# A minibinder on the sheet of a bacterial cyclase

The target is a bacterial cyclase, or possibly one domain of it: MNTLIIVKMTKVNYDDWKLKFDEDSEVQSKMMRNTVVGKVDENTAMIFTEVFNPELVQEFMNSDNFKEMENNLGLSHEVYAVEKHS

The starting design is a 65-residue minibinder: SLKILEDDDKYLVFVIPAENEDGVLIYKEGDMVIAYDPETGILYVKIPKEKIPPSAIEIAKKLAQ

Folding the sequences together gives this model.
Amino acid sequence: MNTLIIVKMTKVNYDDWKLKFDEDSEVQSKMMRNTVVGKVDENTAMIFTEVFNPELVQEFMNSDNFKEMENNLGLSHEVYAVEKHS
Amino acid sequence: SLKILEDDDKYLVFVIPAENEDGVLIYKEGDMVIAYDPETGILYVKIPKEKIPPSAIEIAKKLAQ
Repeated sequence: MNTLIIVKMTKVNYDDWKLKFDEDSEVQSKMMRNTVVGKVDENTAMIFTEVFNPELVQEFMNSDNFKEMENNLGLSHEVYAVEKHS
Repeated sequence: SLKILEDDDKYLVFVIPAENEDGVLIYKEGDMVIAYDPETGILYVKIPKEKIPPSAIEIAKKLAQ
């Protein structure tokens, strides 16, 4: 695991968001693996994952389709790297 | 609901409700532990504070209550 994502939602709840998140599982598999989703509350999720292709993540999150989904569901994504230390 | 179990100068330890279709998960990397128990539906997370930005620690603490 090398990535933590905080997802906040203003137009949908966790169950609705989770259904949409799960629909993208094939696309997500091209850039991340071992993903676990925690429910913080009805409008907030935590995603723990291993990003193995960060360039594809940047392309995906900058895409018009992703931005349209964020606007439609009222989502914000905060991405934090988990760094390795010697 | 995220619940902080330990918060010291080296580690943040917390639990959060989660779903994992694959059942039991145990991920260990150095001192970092991420473990899921499908019987309780609880994800246990131990993260070394030096591996994450302070802003992520602050956000996790704000989400805890």

The site lies mostly on target strands, where L4, I6, V36, V40, M46, F48 and Y80 offer a hydrophobic surface. Target M1 and the loop from V82 to H85 add further contacts. All structures and effects on binding described here come from computation rather than experiment. Each mutant is made from the current lead, initially the starting design, and ranked against it.

## The binder's strands and nearby loops

What happens with V45→A, in the binder's fifth strand?

Predicted binding is weaker. Binder V45 rests against target F48, and alanine probably falls short of that ring, although the mutant cannot be placed reliably on the target.

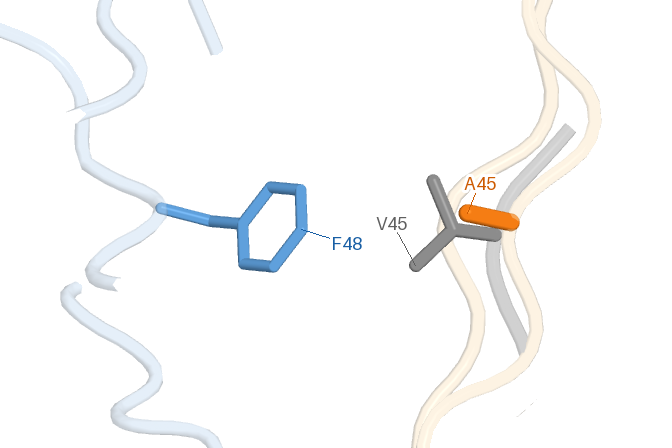
V45→A beside target F48, with the old side chain gray, the new one orange and target residues blue. Only one of the repeated predictions is pictured each time, with dashes for its possible hydrogen bonds; the text follows the consensus of the predictions, so the two can differ.

How do I16→L and E29→N fare together?

The pair is predicted to be deleterious. In the current lead, I16 on the second strand covers target G38, K39, V40 and M46, while E29 on the third meets target K84. The mutant's binding geometry is uncertain, and this comparison cannot separate the mutations.

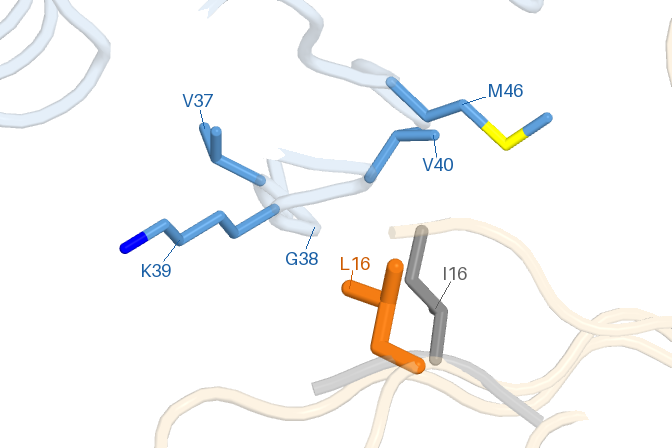
I16→L overlaid on the earlier pose, near target G38, K39, V40 and M46.

What does reversing a charge with E29→R do?

It brings a large predicted loss. No dependable pose emerges, but replacing an acid with a base beside target K84 plausibly turns attraction into repulsion.

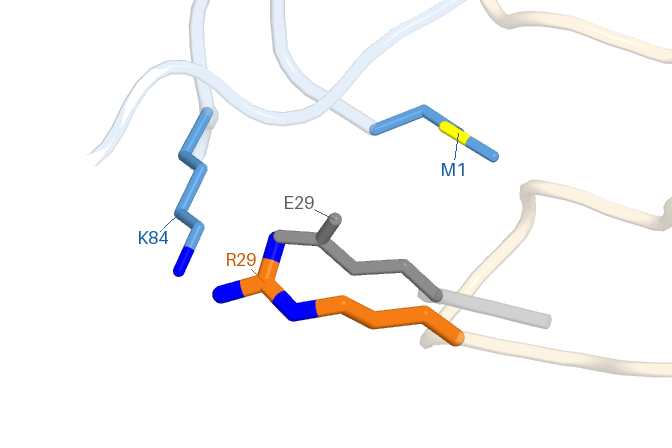
E29→R overlaid on the earlier pose, near target M1 and K84.

What about M32→I with K51→R?

Together they are predicted to destabilize the complex. Binder M32, on the fourth strand, touches target M1 and V82, and the binder's loop residue K51 forms a backbone hydrogen bond with target E83. Hydrophobicity and charge are conserved, so shape may matter, but the new contacts are unresolved.

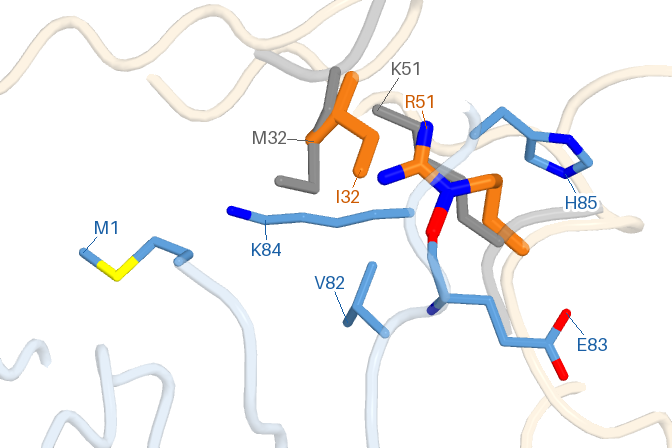
M32→I and K51→R with target M1, V82 and E83.

How does the third strand respond to Y27→V and E29→T?

Predicted binding is much weaker. Binder Y27 lies against target M1 and hydrogen-bonds to its backbone, which a valine side chain cannot do. Threonine also removes the negative charge beside target K84. Either could contribute, and the mutant has no clear placement.

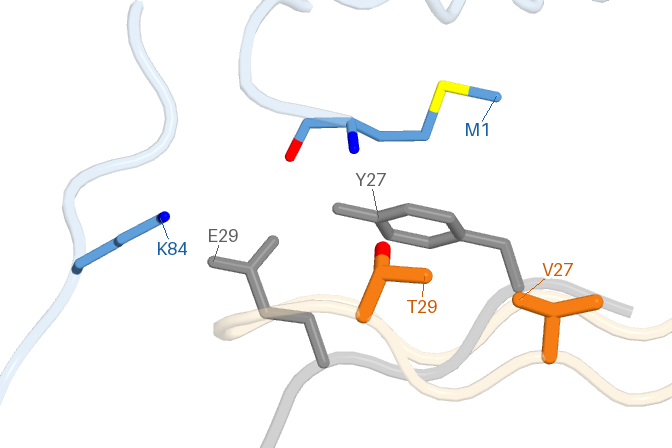
Y27→V and E29→T overlaid on the earlier pose, near target M1 and K84.

## The helix and the region around the second strand

What follows from A18→K and A56→L?

The combination is predicted to be strongly deleterious. Binder A18 sits in a loop grazing target V36, V37 and G38, while A56 in the helix contacts target Y80. Both mutations add bulk, but without a trustworthy pose neither can be singled out.

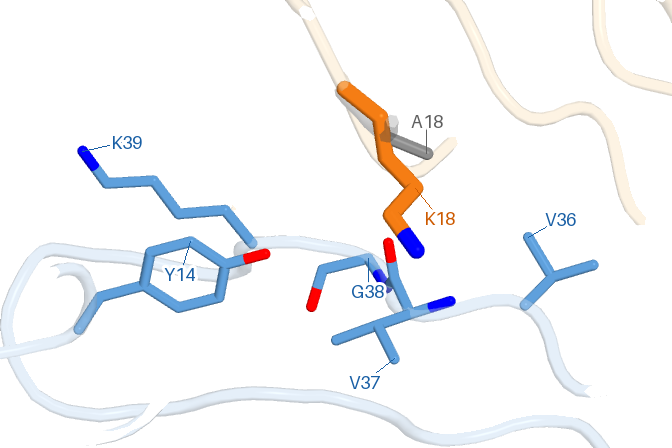
A18→K overlaid on the earlier pose, near target V36, V37 and G38.

What is the effect of I59→K in the helix?

It is a predicted loss. Binder I59 leans on target I6 and Y80. Lysine may give up that hydrophobic fit without gaining a good polar partner, though its position is uncertain.

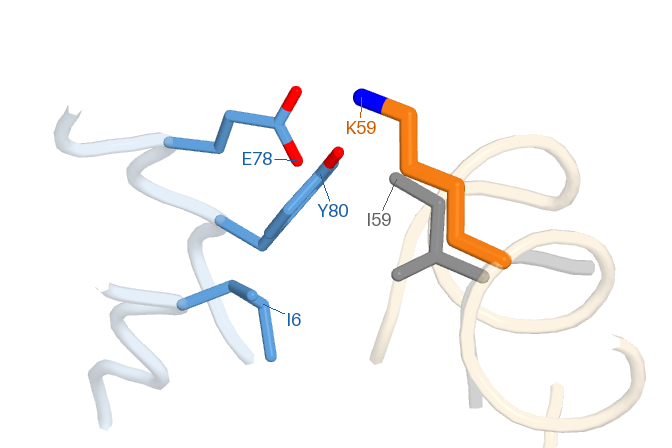
I59→K overlaid on the earlier pose, near target I6, E78 and Y80.

What does I16→L do alone?

It is predicted to be beneficial, and this mutant becomes the current lead. Leucine keeps contact with target G38 and M46 but leaves K39 and V40, so the contacts do not explain the gain. The result suggests that E29→N was the liability in the earlier pair.

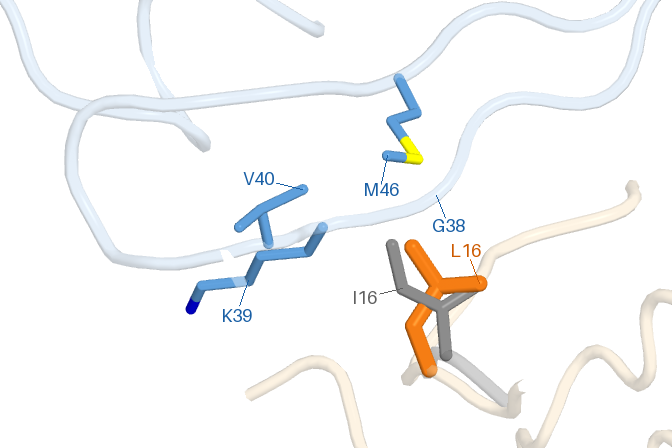
I16→L with target G38, K39, V40 and M46.

And if the helix carries both A56→L and I59→R?

The predicted gain is large, and both mutations are carried forward. Binder L56 retains target Y80 and also reaches L4. Binder R59 leaves target Y80, stays against I6 and forms a salt bridge with E78, despite the like charge of target K8 nearby. Elsewhere, binder L16 picks up target F48.

Arginine's longer reach and broad charged tip may engage E78 in a way lysine could not, though neither mutation is tested alone. Since L56 is accommodated here, A18→K looks the likelier cause of the earlier loss.

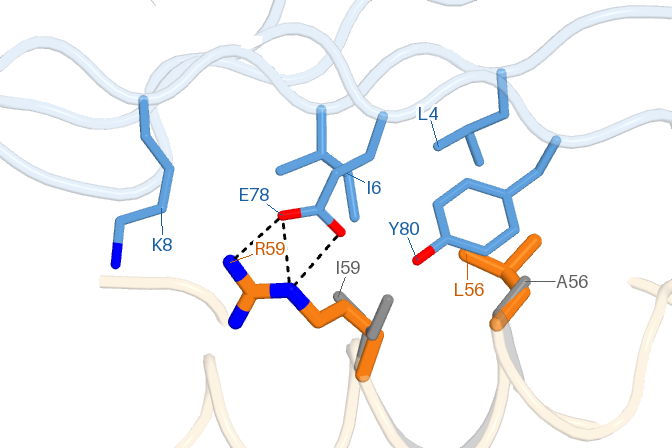
A56→L and I59→R with target L4, I6, K8, E78 and Y80.

How does an aromatic ring fare in L16→F?

It is predicted to destabilize the complex greatly. Binder L16 fits against target G38, M46 and F48, whereas the mutant finds no convincing pose. A space that accepts isoleucine and leucine may be too tight for a rigid ring.

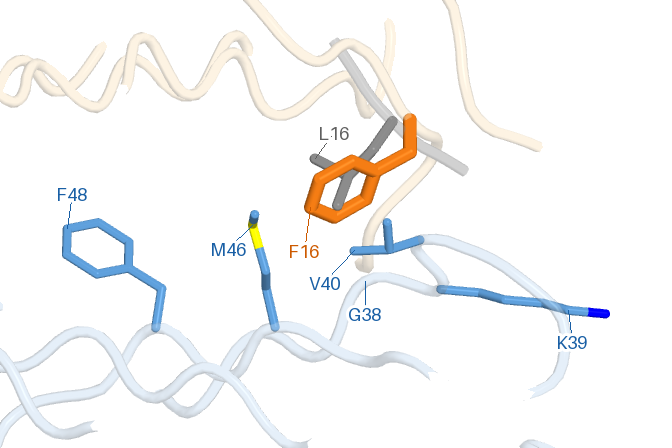
L16→F with target G38, M46 and F48.

## The margins of the interface

What comes of L25→E, on the third strand?

Predicted binding is far weaker. Binder L25 only brushes target V36, so direct contact explains little, and the mutant's placement is unclear. A charge here may be costly to bury or may disturb the binder's own fold.

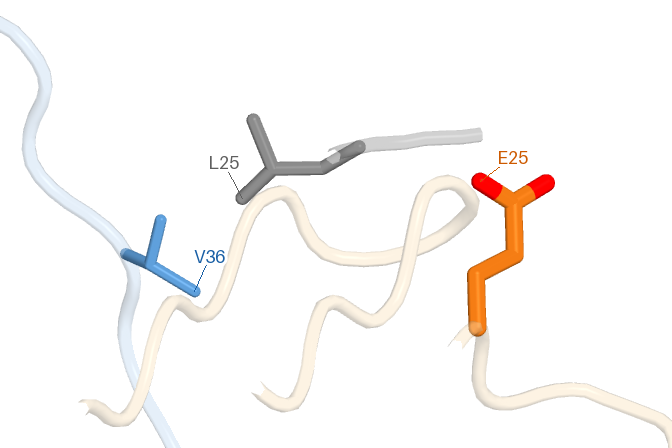
L25→E overlaid on the earlier pose, near target V36.

Does L2→I, near the binder's N-terminus, change anything?

It is predicted to be about neutral and is not kept. Both side chains touch target V40 and M46, consistent with their similar size and hydrophobicity.

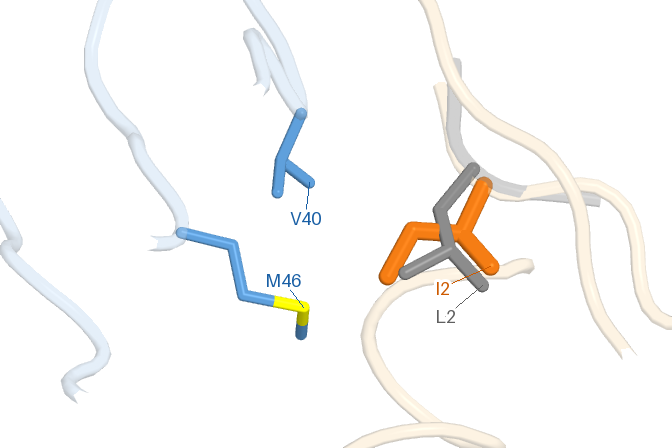
L2→I with target V40 and M46.

What about L2→M together with E50→H?

This pair is predicted to stabilize the complex and joins the current lead. Binder M2 stays against target V40 and adds a backbone hydrogen bond to it, while leaving M46. Binder L16 and P17 gain packing against target K39, and L16 loses M46 and F48. Binder loop position 50 only skims target E83 before and after. The contacts therefore point toward M2, but no mutant isolates it.

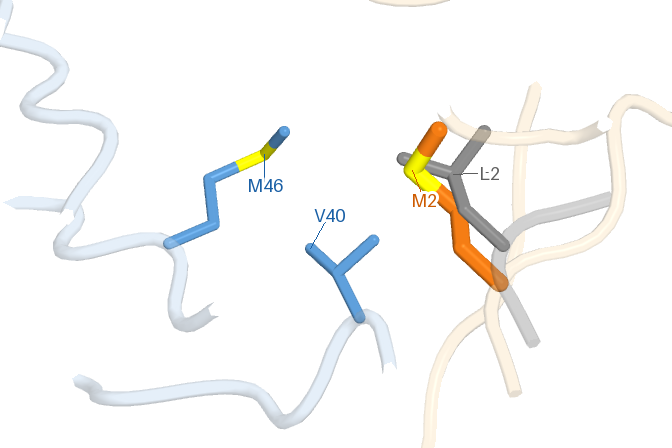
L2→M with target V40 and M46.

What happens when H50→E is combined with A60→I?

Predicted binding is essentially unchanged, so the current lead stands. Binder E50 grazes target E83 and H85, and I60 in the helix just reaches target M46, where alanine had no steady contact. Binder M2 regains target M46 but loses its hydrogen bond to V40. Binder L25 settles against target V36, L16 leaves target K39, and binder E19 nears the like-charged target D15. These shifts may cancel out.

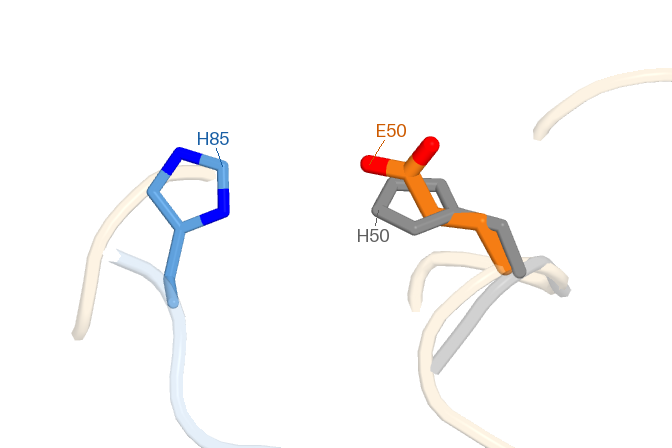
H50→E with target H85.

## The hydrophobic center and flanking contacts

How do F14→H and L63→F affect the complex?

They produce a large predicted loss. Binder F14, on the second strand, covers target M46 and F48, and L63 in the helix meets target I6 and V40. Histidine may be too polar or phenylalanine too bulky, and there is no reliable pose to help decide.

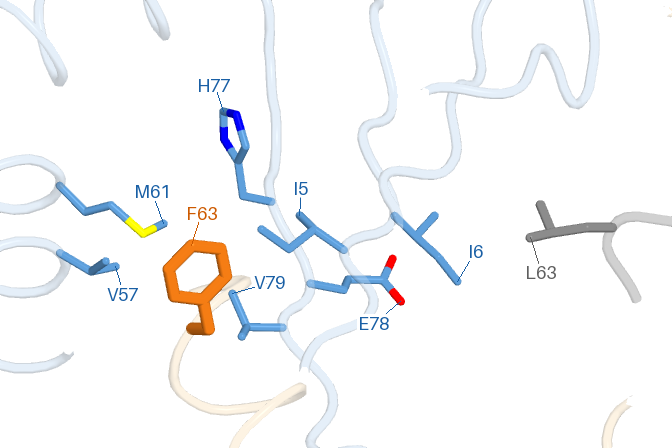
L63→F overlaid on the earlier pose, near target I5, I6, E78 and V79.

What do the loop mutations G30→T and K51→G do?

They are predicted to be strongly deleterious. Binder T30 gains a contact with target K84, but G51 loses the packing against target E83 and the hydrogen bonds to the E83 and H85 backbones. Glycine's flexibility may loosen this pairing. Farther away, binder M2 and L16 regain target M46, while M2's hydrogen bond to V40 and the packing of L16 and P17 against K39 disappear. Neither mutation's share is isolated.

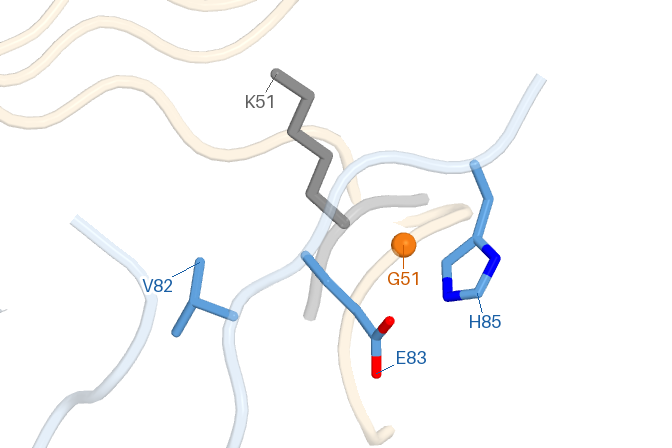
K51→G with target V82, E83 and H85.

What results from E19→K with Y27→G?

Predicted binding weakens sharply. Binder E19 sits in a loop that hardly meets target K18 and V37, whereas Y27 holds target M1 through packing and a hydrogen bond. The mutant's geometry is uncertain. Losing tyrosine is a plausible cause, though both mutants lacking it carry another mutation.

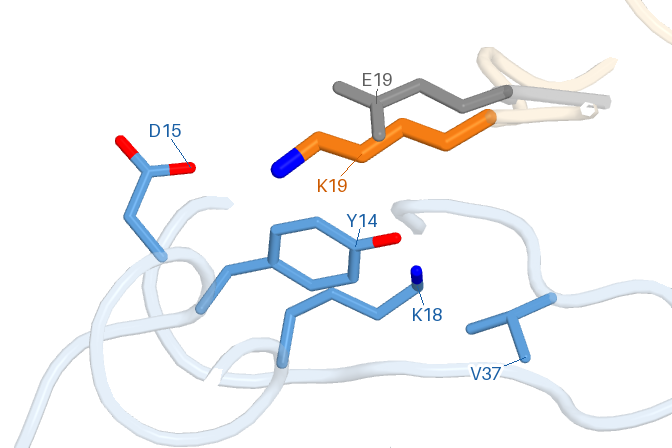
E19→K overlaid on the earlier pose, near target D15, K18 and V37.

## The whole interface

The top-ranked design carries L2→M, I16→L, E50→H, A56→L and I59→R, and its predicted binding is much stronger than that of the start.

Its sequence is: SMKILEDDDKYLVFVLPAENEDGVLIYKEGDMVIAYDPETGILYVKIPKHKIPPSLIERAKKLAQ

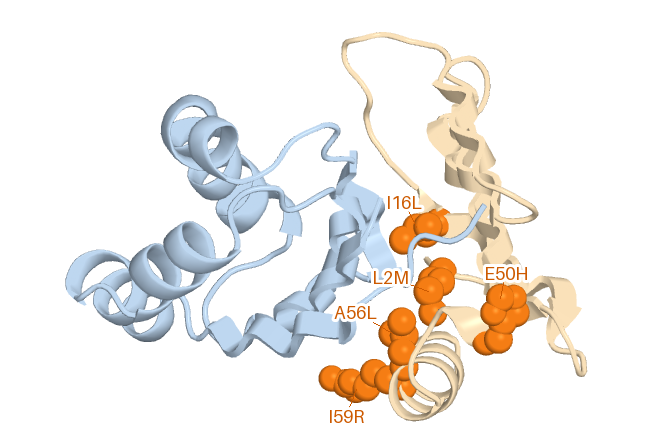
The final complex, with the target pale blue, the binder pale orange and side chains that differ from the start as orange spheres.

What does this target want from a binder?

The predictions favor hydrophobic strands over target V36, M46 and F48, supplied by binder F14, I34, L43 and V45, with leucine preferred at 16. In the helix, they favor leucine at 56 against target L4 and Y80 together with arginine at 59 beside E78, while L63 covers target I6 and V40. Around this center, binder M2, P17 and K51 make backbone hydrogen bonds with target V40, K39 and E83, respectively. A tyrosine at 27 holds target M1, and an acid at 29 suits target K84.

The predictions disfavor a ring at binder position 16, an acid at 25, arginine at 29, alanine at 45 and lysine at 59. Less certainly, because the evidence comes from paired mutations, they also argue against lysine at 18, glycine at 51 and replacing F14, Y27 or L63.